The target is a NIPSNAP domain-containing protein from Gammaproteobacteria.

Target sequence: MKQLRIYTLKDKNTAETYFHHHWPKHLISLPKFGIFINNVYLGTDDQASQVIAIVTLPDGCDPHALNQEYMRSEEFKADMEGFDISGIIRVEEISLETTLF

Starting nanobody, numbered sequentially along its chain: QVQLVESGGGSVQAGGSLRLSCAASGNIDTIFLVGWFRQAPGKEREGVAALFIPLDKTYYADSVKGRFTVSLDNAKNTVYLQMNSLKPEDTALYYCAANDDWRLIILLSTETYNYWGQGTQVTVSA

Here is the predicted structure of the unmutated complex.
């Protein structure tokens, strides 16, 4: 199952930090939980404070339970080391049925 | 469903200390964020402290930094607010709050929190 995730950060600098320094760690850690990363983008212009990811979750999973398992993990603690979590304002999750291509 | 019960409020002279407790029960395994709020007469409810549980990170309002400490006892499902060097301006009704929806993370904003206790009164006399 594919999911679009939109991370809204407090400002552009925080989004750049999250995207450039912390998301590369997620690229290594998330697959250990069965989460495949299709792509990760840094927003521009009016969306410069946003990081956008497309991920594929395991078939039949509960996305909420899977995210809670990750957030309790040592991998999450390591991924987020040095990052001020108050810089994440909102996370939106959009379930995607299929792709055109 | 989560229930929060505050205790430990009371009266103390300025410069004194109090420790507030927030006992959590119910479906608490999903809670990732706990906050302390306060409301003085005639003022809006304001955020005092927060604990982001997954990273064991604490945040404080500027007015209480260095004086207040939030902590968690996982075995008792209880969050504490240690209040030191109390001032008359700290007089307020103190609320414990919790959130299980990781998609809204404005740590000291009342909007973030889904569950609230009934409050415990703290009175600091000059």
């Amino acid at each position: 199952m594919k999911q679009l995730r939109i991370y809204t950060l407090k400002d552009k600098n925080t989004a750049e930090t999250y995207f450039h320094h912390h998301w590369p760690k997620h690229l290594i850690s998330l697959p250990k939980f069965g989460i495949f990363i299709n792509n990760v983008y840094l927003g521009t212009d009016d969306q410069a404070s946003q990081v956008i990811a497309i991920v594929t979750l395991p078939d039949g999973c509960d996305p909420h339970a899977l995210n809670q398992e990750y957030m309790r993990s040592e991998e999450f603690k390591a991924d987020m080391e040095g990052f001020d979590i108050s810089g994440i304002i909102r996370v939106e999750e959009i379930s995607l049925e299929t792709t055109l291509f | 469903q989560v229930q929060l019960v505050e205790s430990g409020g009371g009266s103390v002279q300025a410069g004194g200390s109090l420790r507030l407790s927030c006992a959590a029960s119910g479906n608490i395994d999903t809670i990732f964020l706990v906050g302390w709020f306060r409301q003085a007469p005639g003022k809006e409810r304001e955020g005092v402290a927060a604990l982001f549980i997954p990273l064991d990170k604490t945040y404080y309002a500027d007015s209480v930094k260095g004086r207040f400490t939030v902590s968690l006892d996982n075995a008792k499902n209880t969050v504490y607010l240690q209040m030191n060097s109390l001032k008359p301006e700290d007089t307020a009704l103190y609320y414990c709050a919790a959130n299980d929806d990781w998609r809204l993370i404005i740590l000291l904003s009342t909007e973030t929190y889904n569950y609230w206790g009934q409050g415990t009164q703290v009175t600091v006399s000059a």

Every structure and outcome here is computed from predicted complexes, and none is measured.

Is predicted binding lost with Y59->S and L104->Y? In the starting nanobody, our initial reference, Y59 in CDR2 hydrogen-bonds to target D84 and the I85 backbone and rests against I85 and S86. L104 in CDR3 only grazes target I89.

Result: Yes, predicted binding declines. The nanobody can't be placed reliably, so its new contacts are unknown. Serine may be too short to replace tyrosine, though either change could be responsible.

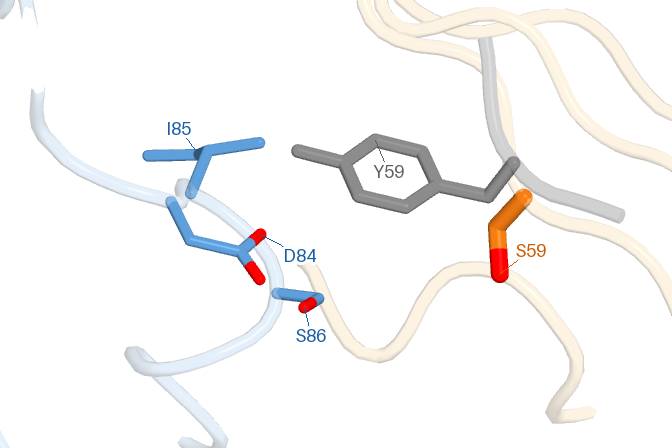
Y59->S beside target D84, I85 and S86, with the old side chain gray, the new one orange and target residues blue. Here and below, any dashes link polar atoms that lie close in one sampled model; a bond that most other predictions lack is treated as absent in the text.

Which direction does predicted binding move with D29->Y and L104->D? D29 in CDR1 uses its backbone to hydrogen-bond to target R72, while the binder's L104 brushes target I89.

Result: Downward. No dependable binding geometry emerges. Removing a negative charge near target R72 could hurt, as could adding one beside its nonpolar I89.

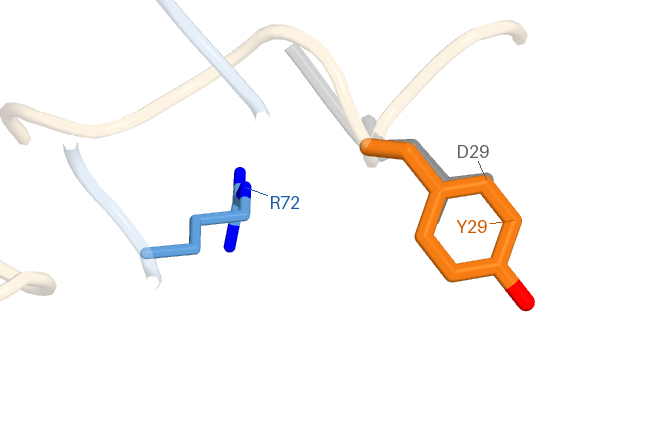
D29->Y with target R72.

At a best estimate, do T30->E and F52->G strengthen, weaken or preserve binding? T30 in CDR1 leans on target Q68, and F52 in CDR2 sits against target M71, F76 and I85.

Result: They weaken it greatly, by this prediction. The complex is uncertain, but glycine has no side chain and would plausibly leave that hydrophobic patch uncovered. The glutamate's share is unknown.

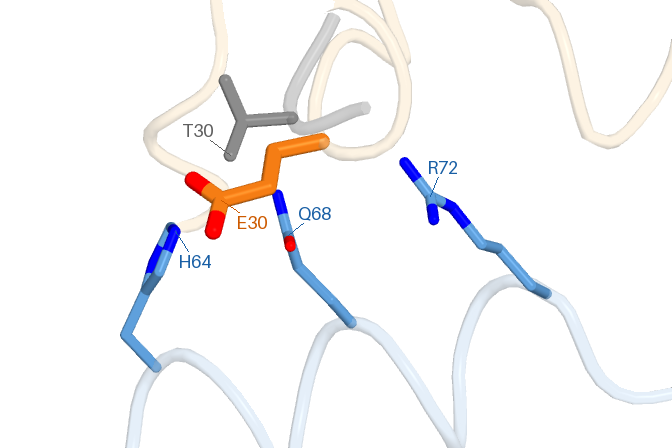
T30->E among target H64, Q68 and R72.

Is binding expected to suffer with L55->I and L104->I? L55 in CDR2 touches target F76, K77 and M80, whereas the binder's L104 hardly reaches target I89.

Result: Yes, predicted binding falls steeply, and no clear placement remains. Isoleucine is the same size as leucine but branches nearer the backbone, so shape may matter at one or both sites.

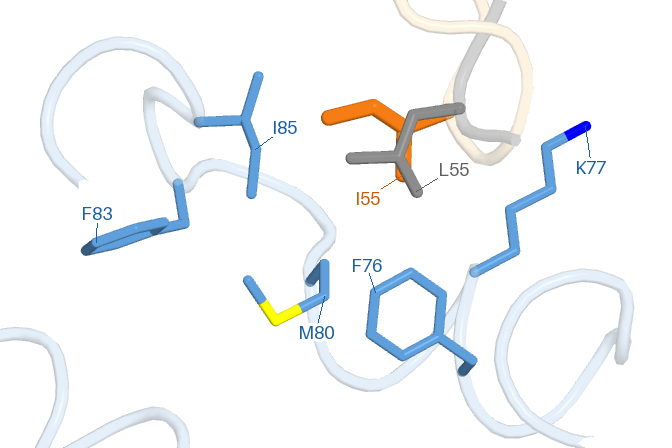
L55->I with target F76, K77, M80, F83 and I85.

Which way does modelled binding go with F52->M and R103->S? The binder's F52 covers target M71, F76 and I85. R103 in CDR3 pairs backbones with target V91 and lies against V91 and E93.

Result: Far downward. The model is too unsure to show new contacts. Flexible methionine may be a poor substitute for a flat ring, and serine offers much less surface than arginine.

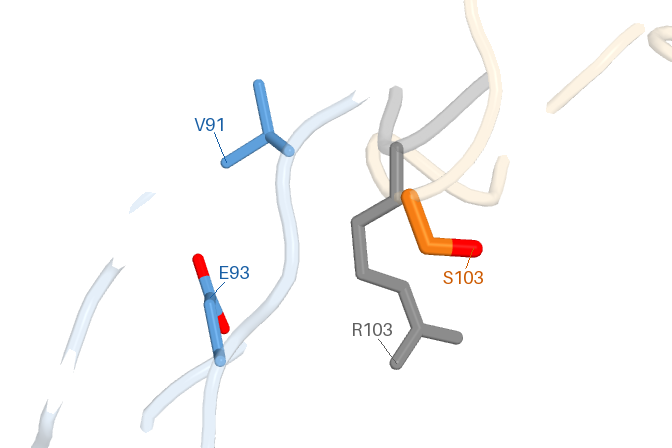
R103->S next to target V91 and E93.

Should we expect F52->L and I106->T to strengthen, weaken or preserve binding? The binder's F52 meets the hydrophobic patch around target F76, and I106 in CDR3 rests on target I89.

Result: They weaken it sharply, by this estimate, leaving no trustworthy arrangement. Both changes trim nonpolar surface from the interface, which is a possible cause.

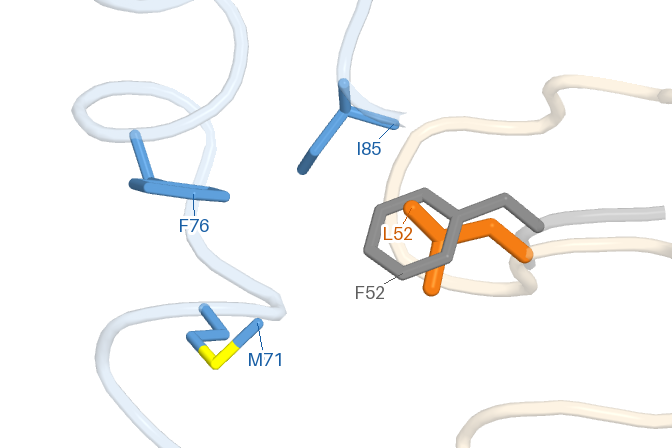
F52->L with target M71, F76 and I85.

Is predicted binding lost with P54->E and R103->T? P54 in CDR2 nestles against target M71 and F76. The binder's R103 contacts target V91 and E93, with a backbone hydrogen bond to the former.

Result: Yes, predicted binding drops heavily. The contacts can't be read with confidence, but swapping rigid proline for charged glutamate beside oily residues seems likely to be costly. Threonine may contribute too.

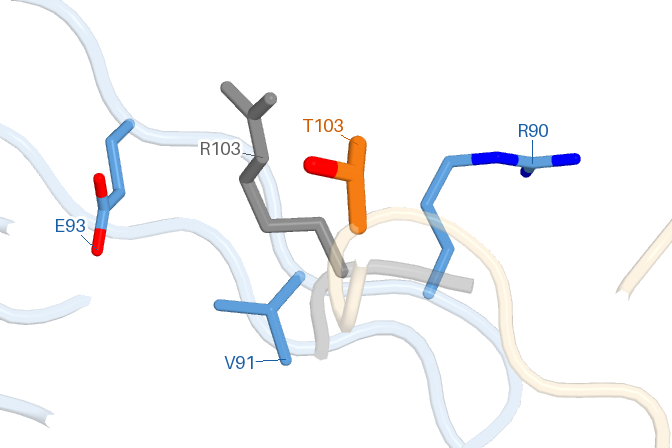
R103->T, overlaid on the reference's pose, with target R90, V91 and E93.

Where does computed binding move with F52->L and L55->Y? These CDR2 residues share target F76, with the phenylalanine also touching target M71 and I85, and the leucine K77 and M80.

Result: Downward, so the starting nanobody is still the reference. Its variant finds no convincing placement. Perhaps a ring added at position 55 can't make up for one removed at 52.

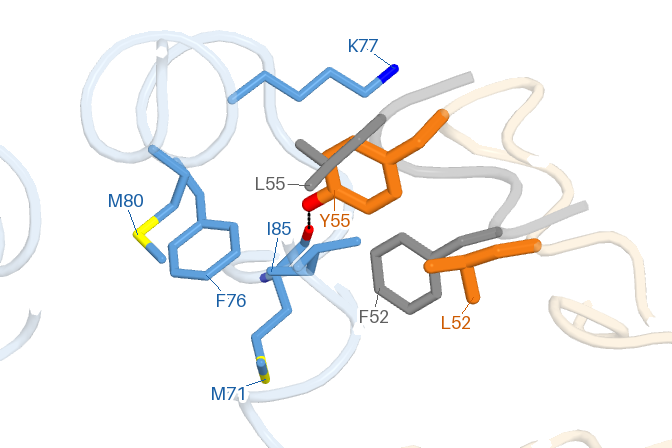
L55->Y and F52->L with target M71, F76, K77, M80 and I85.

What is the best estimate for K57->Q: stronger, weaker or preserved binding? K57 in CDR2 has no consistent contact with the target.

Result: Much stronger, by this prediction, and the design becomes the reference. Q57 hydrogen-bonds to the target backbone at F83 and I85, and the binder's Y59 now also presses against target D84. Glutamine's neutral amide can both donate and accept hydrogen bonds, which probably suits this exposed backbone better than lysine's charged tip.

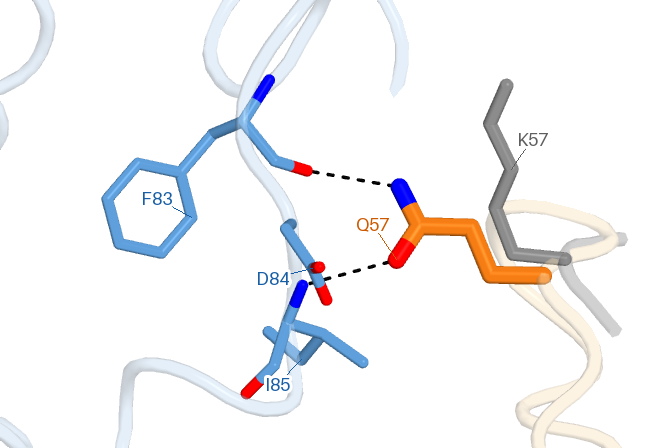
K57->Q beside target F83, D84 and I85.

Does predicted binding fall with Y59->H and I105->L? The binder's Y59 lies along target D84, I85 and S86, hydrogen-bonding to the aspartate and the others' backbone. I105 in CDR3 touches target I88.

Result: No, predicted binding rises, and both changes enter the reference. H59 makes no lasting contact here, while L105 reaches target I85 as well as I88 and pairs backbones with I89. A better leucine fit may outweigh the lost tyrosine contacts, but neither change is tested alone.

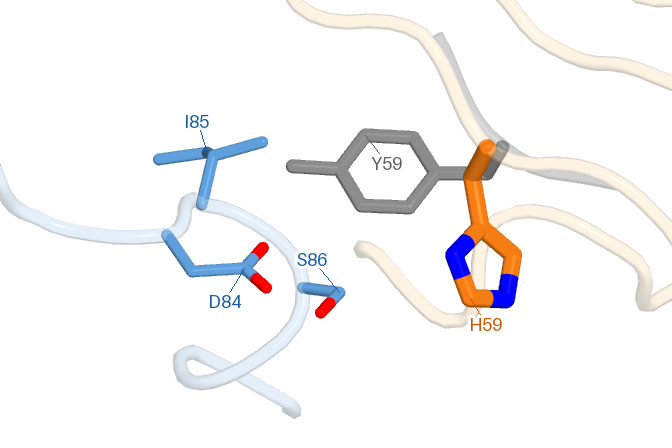
Y59->H with target D84, I85 and S86.

Which direction does modelled binding take with T30->S? In this reference, the binder's T30 only skims target Q68 and R72.

Result: It stays about flat, and the reference keeps threonine. S30 hydrogen-bonds to target Q68 through its backbone, and threonine's extra methyl group appears to matter little.

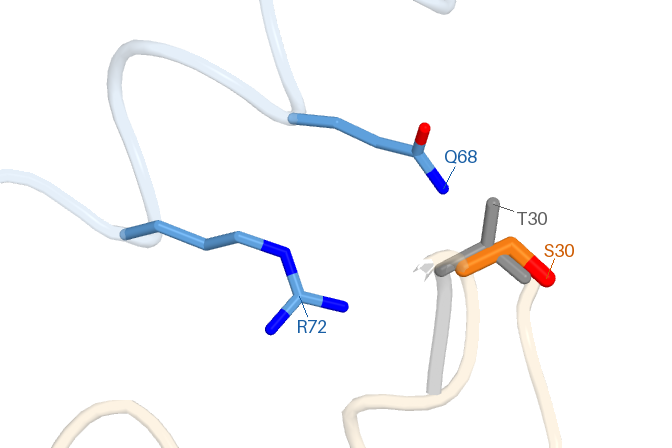
T30->S near target Q68 and R72.

Is Q57->D estimated to strengthen, weaken or preserve binding? The binder's Q57 hydrogen-bonds to the backbone of target F83 and I85 and rests on I85.

Result: It weakens predicted binding, so glutamine stays. D57 keeps the contacts with target I85 but loses the bond to F83 and brings a negative charge close to D84. Shorter reach and repulsion are the likely costs.

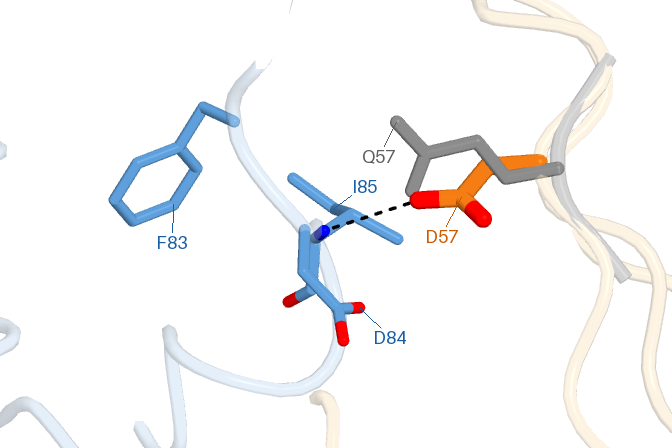
Q57->D alongside target F83, D84 and I85.

Is computed binding lost with F32->I and W102->M? F32 in CDR1 touches target M71, and W102 in CDR3 spreads over target N67, M71, V91 and E93.

Result: No, computed binding improves, making this the new reference. I32 still meets target M71. M102 fits against target M71, I88 and V91 and takes over the backbone pairing with V91 from the binder's R103, which also stops packing there. The binder's F52 loses target M71. Flexible methionine may let CDR3 settle more snugly, though the gain belongs to the pair of changes.

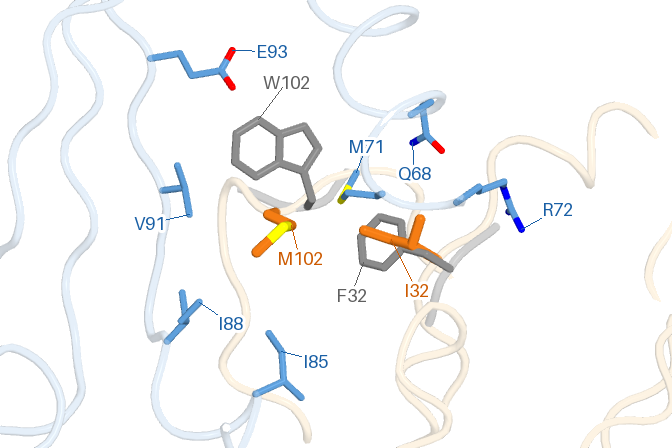
W102->M and F32->I with target residues including M71, I88, V91 and E93.

Which way does predicted binding shift with T30->R and L107->G? The backbone of the binder's T30 now hydrogen-bonds to target Q68, and L107 in CDR3 lies on target S86.

Result: Steeply downward. R30 keeps its backbone bond and adds packing and a hydrogen bond with target H64, but G107 loses steady contact. The binder's M102 leaves target I88, and the pairing with target V91 returns to the binder's R103. Glycine may loosen CDR3, although arginine can't be cleared of blame.

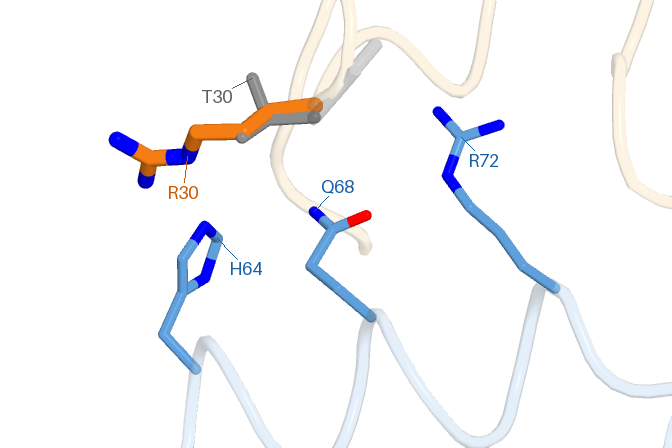
T30->R with target H64, Q68 and R72.

By the best estimate, do R103->M and I106->T strengthen, weaken or preserve binding? The binder's R103 only brushes target R90 and V91, while its I106 sits against target I89.

Result: They weaken it, in this prediction. M103 pairs backbones with target V91, but T106 scarcely reaches target I89. The binder's F52 and M102 also lose target F76 and I88, respectively. Small, polar threonine is plausibly a poor partner for an isoleucine.

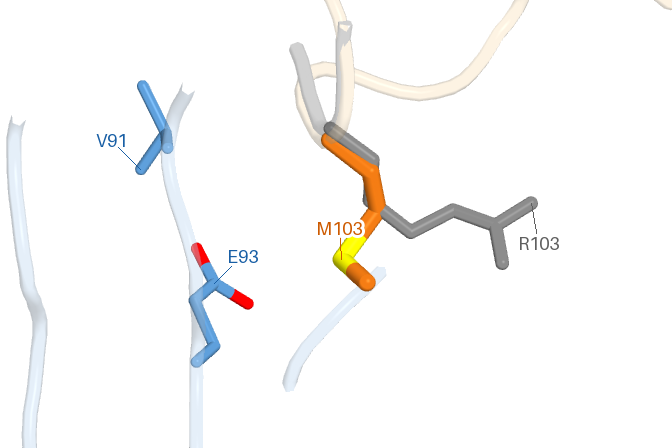
R103->M beside target V91 and E93.

Does modelled binding decline with L105->I and I106->V? The binder's L105 touches target I88 and pairs backbones with I89, on which the binder's I106 rests.

Result: Yes, modelled binding declines severely. I105 keeps the same contacts, while the shorter V106 only grazes target I89. Looser packing may contribute, but the contacts don't explain so large a drop.

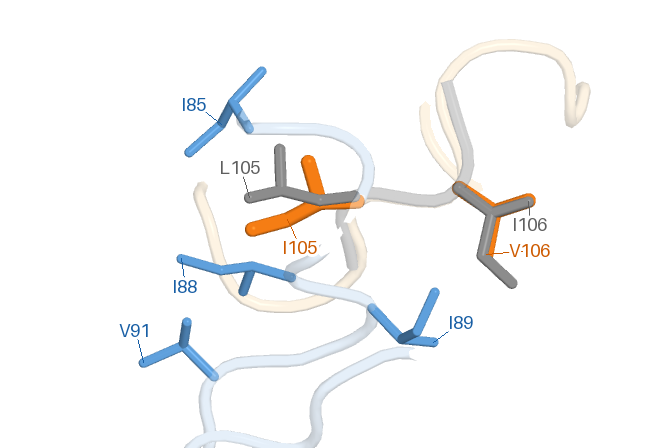
L105->I and I106->V with target I85, I88, I89 and V91.

In which direction do D29->E and D100->Y move predicted binding? The binder's D29 bonds through its backbone to target R72. D100 in CDR3 does likewise with target Q68 and also touches H64.

Result: Essentially nowhere, and the reference is unchanged. E29 has only glancing contact with target Q68 and R72, while Y100 keeps its backbone bond but loses target H64. Neither aspartate seems essential, unless opposing effects cancel.

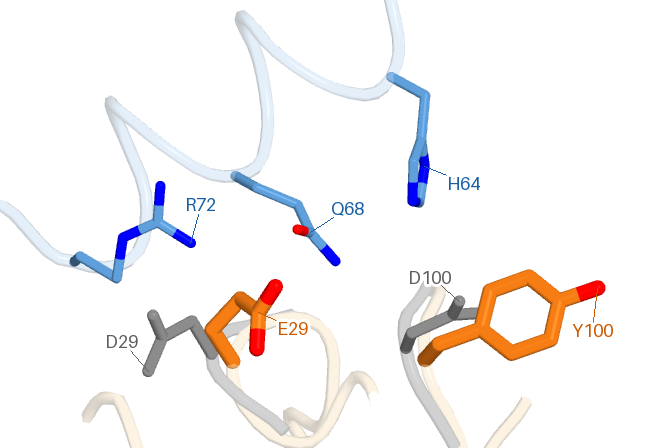
D100->Y and D29->E with target H64, Q68 and R72.

Would I32->L and F52->P be expected to strengthen, weaken or preserve binding? The binder's I32 contacts target M71, and its F52 contacts target F76 and I85.

Result: They weaken it greatly, by this estimate. L32 adds contact with target Q68 and R72, but P52 holds only target I85. The binder's P54 slips from target M71 and F76 to R72, its T30 trades the bond to target Q68 for packing, and its R103 regains the pairing with target V91. Proline may both uncover the hydrophobic patch and distort CDR2.

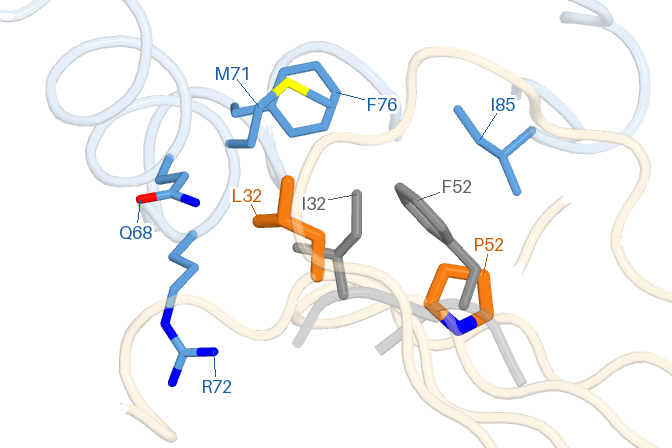
I32->L and F52->P with target Q68, M71, R72, F76 and I85.

Is predicted binding lost with I106->L? The binder's I106 leans against target I89.

Result: No, it's roughly preserved in the prediction, and the reference keeps isoleucine. L106 makes the same contact. Given the designs carrying valine or threonine here, enough nonpolar bulk seems more important than exact branching.

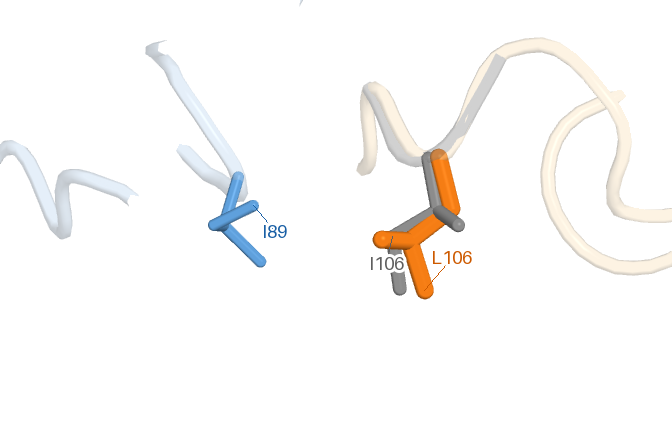
I106->L next to target I89.

The best design overall carries F32->I, K57->Q, Y59->H, W102->M and I105->L. Its interface is modelled with confidence, and it is predicted to bind far better than the starting nanobody.

Final sequence: QVQLVESGGGSVQAGGSLRLSCAASGNIDTIILVGWFRQAPGKEREGVAALFIPLDQTHYADSVKGRFTVSLDNAKNTVYLQMNSLKPEDTALYYCAANDDMRLLILLSTETYNYWGQGTQVTVSA

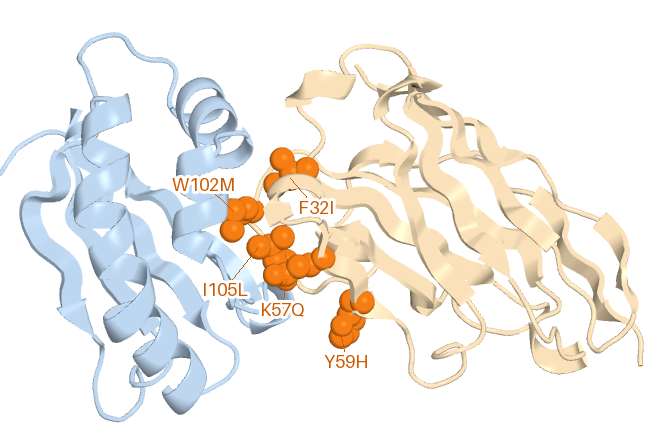
The whole final complex, with the target pale blue, the binder pale orange and side chains that differ from the start as orange spheres.

For this target, the predictions favor close hydrophobic packing combined with hydrogen bonds to exposed backbone. The clearest single gain is glutamine at binder position 57, which reaches the target backbone at F83 and I85. Lysine does not engage there, and aspartate sits uncomfortably near target D84. Nearby, the binder's I32, F52, P54 and L55 cover the helical patch of target M71, F76, M80 and I85. Keeping a ring at 52 looks prudent, since every design replacing it fares worse, though each also carries another change.

In CDR3, the predictions favor methionine at 102 and leucine at 105, each adopted alongside a second change. Their side chains meet target I88 while their backbones pair with the target strand at V91 and I89. Binder position 106 suits isoleucine or leucine against target I89, and leucine at 107 covers target S86, which the binder's H59 also touches in the final complex.

Binder positions 29, 30 and 100 bond through their backbones and appear more tolerant. The changes to avoid, by these predictions, are shrinking the hydrophobic side chains at 52, 106 and 107, putting negative charge near target D84, and assuming that leucine and isoleucine are interchangeable everywhere.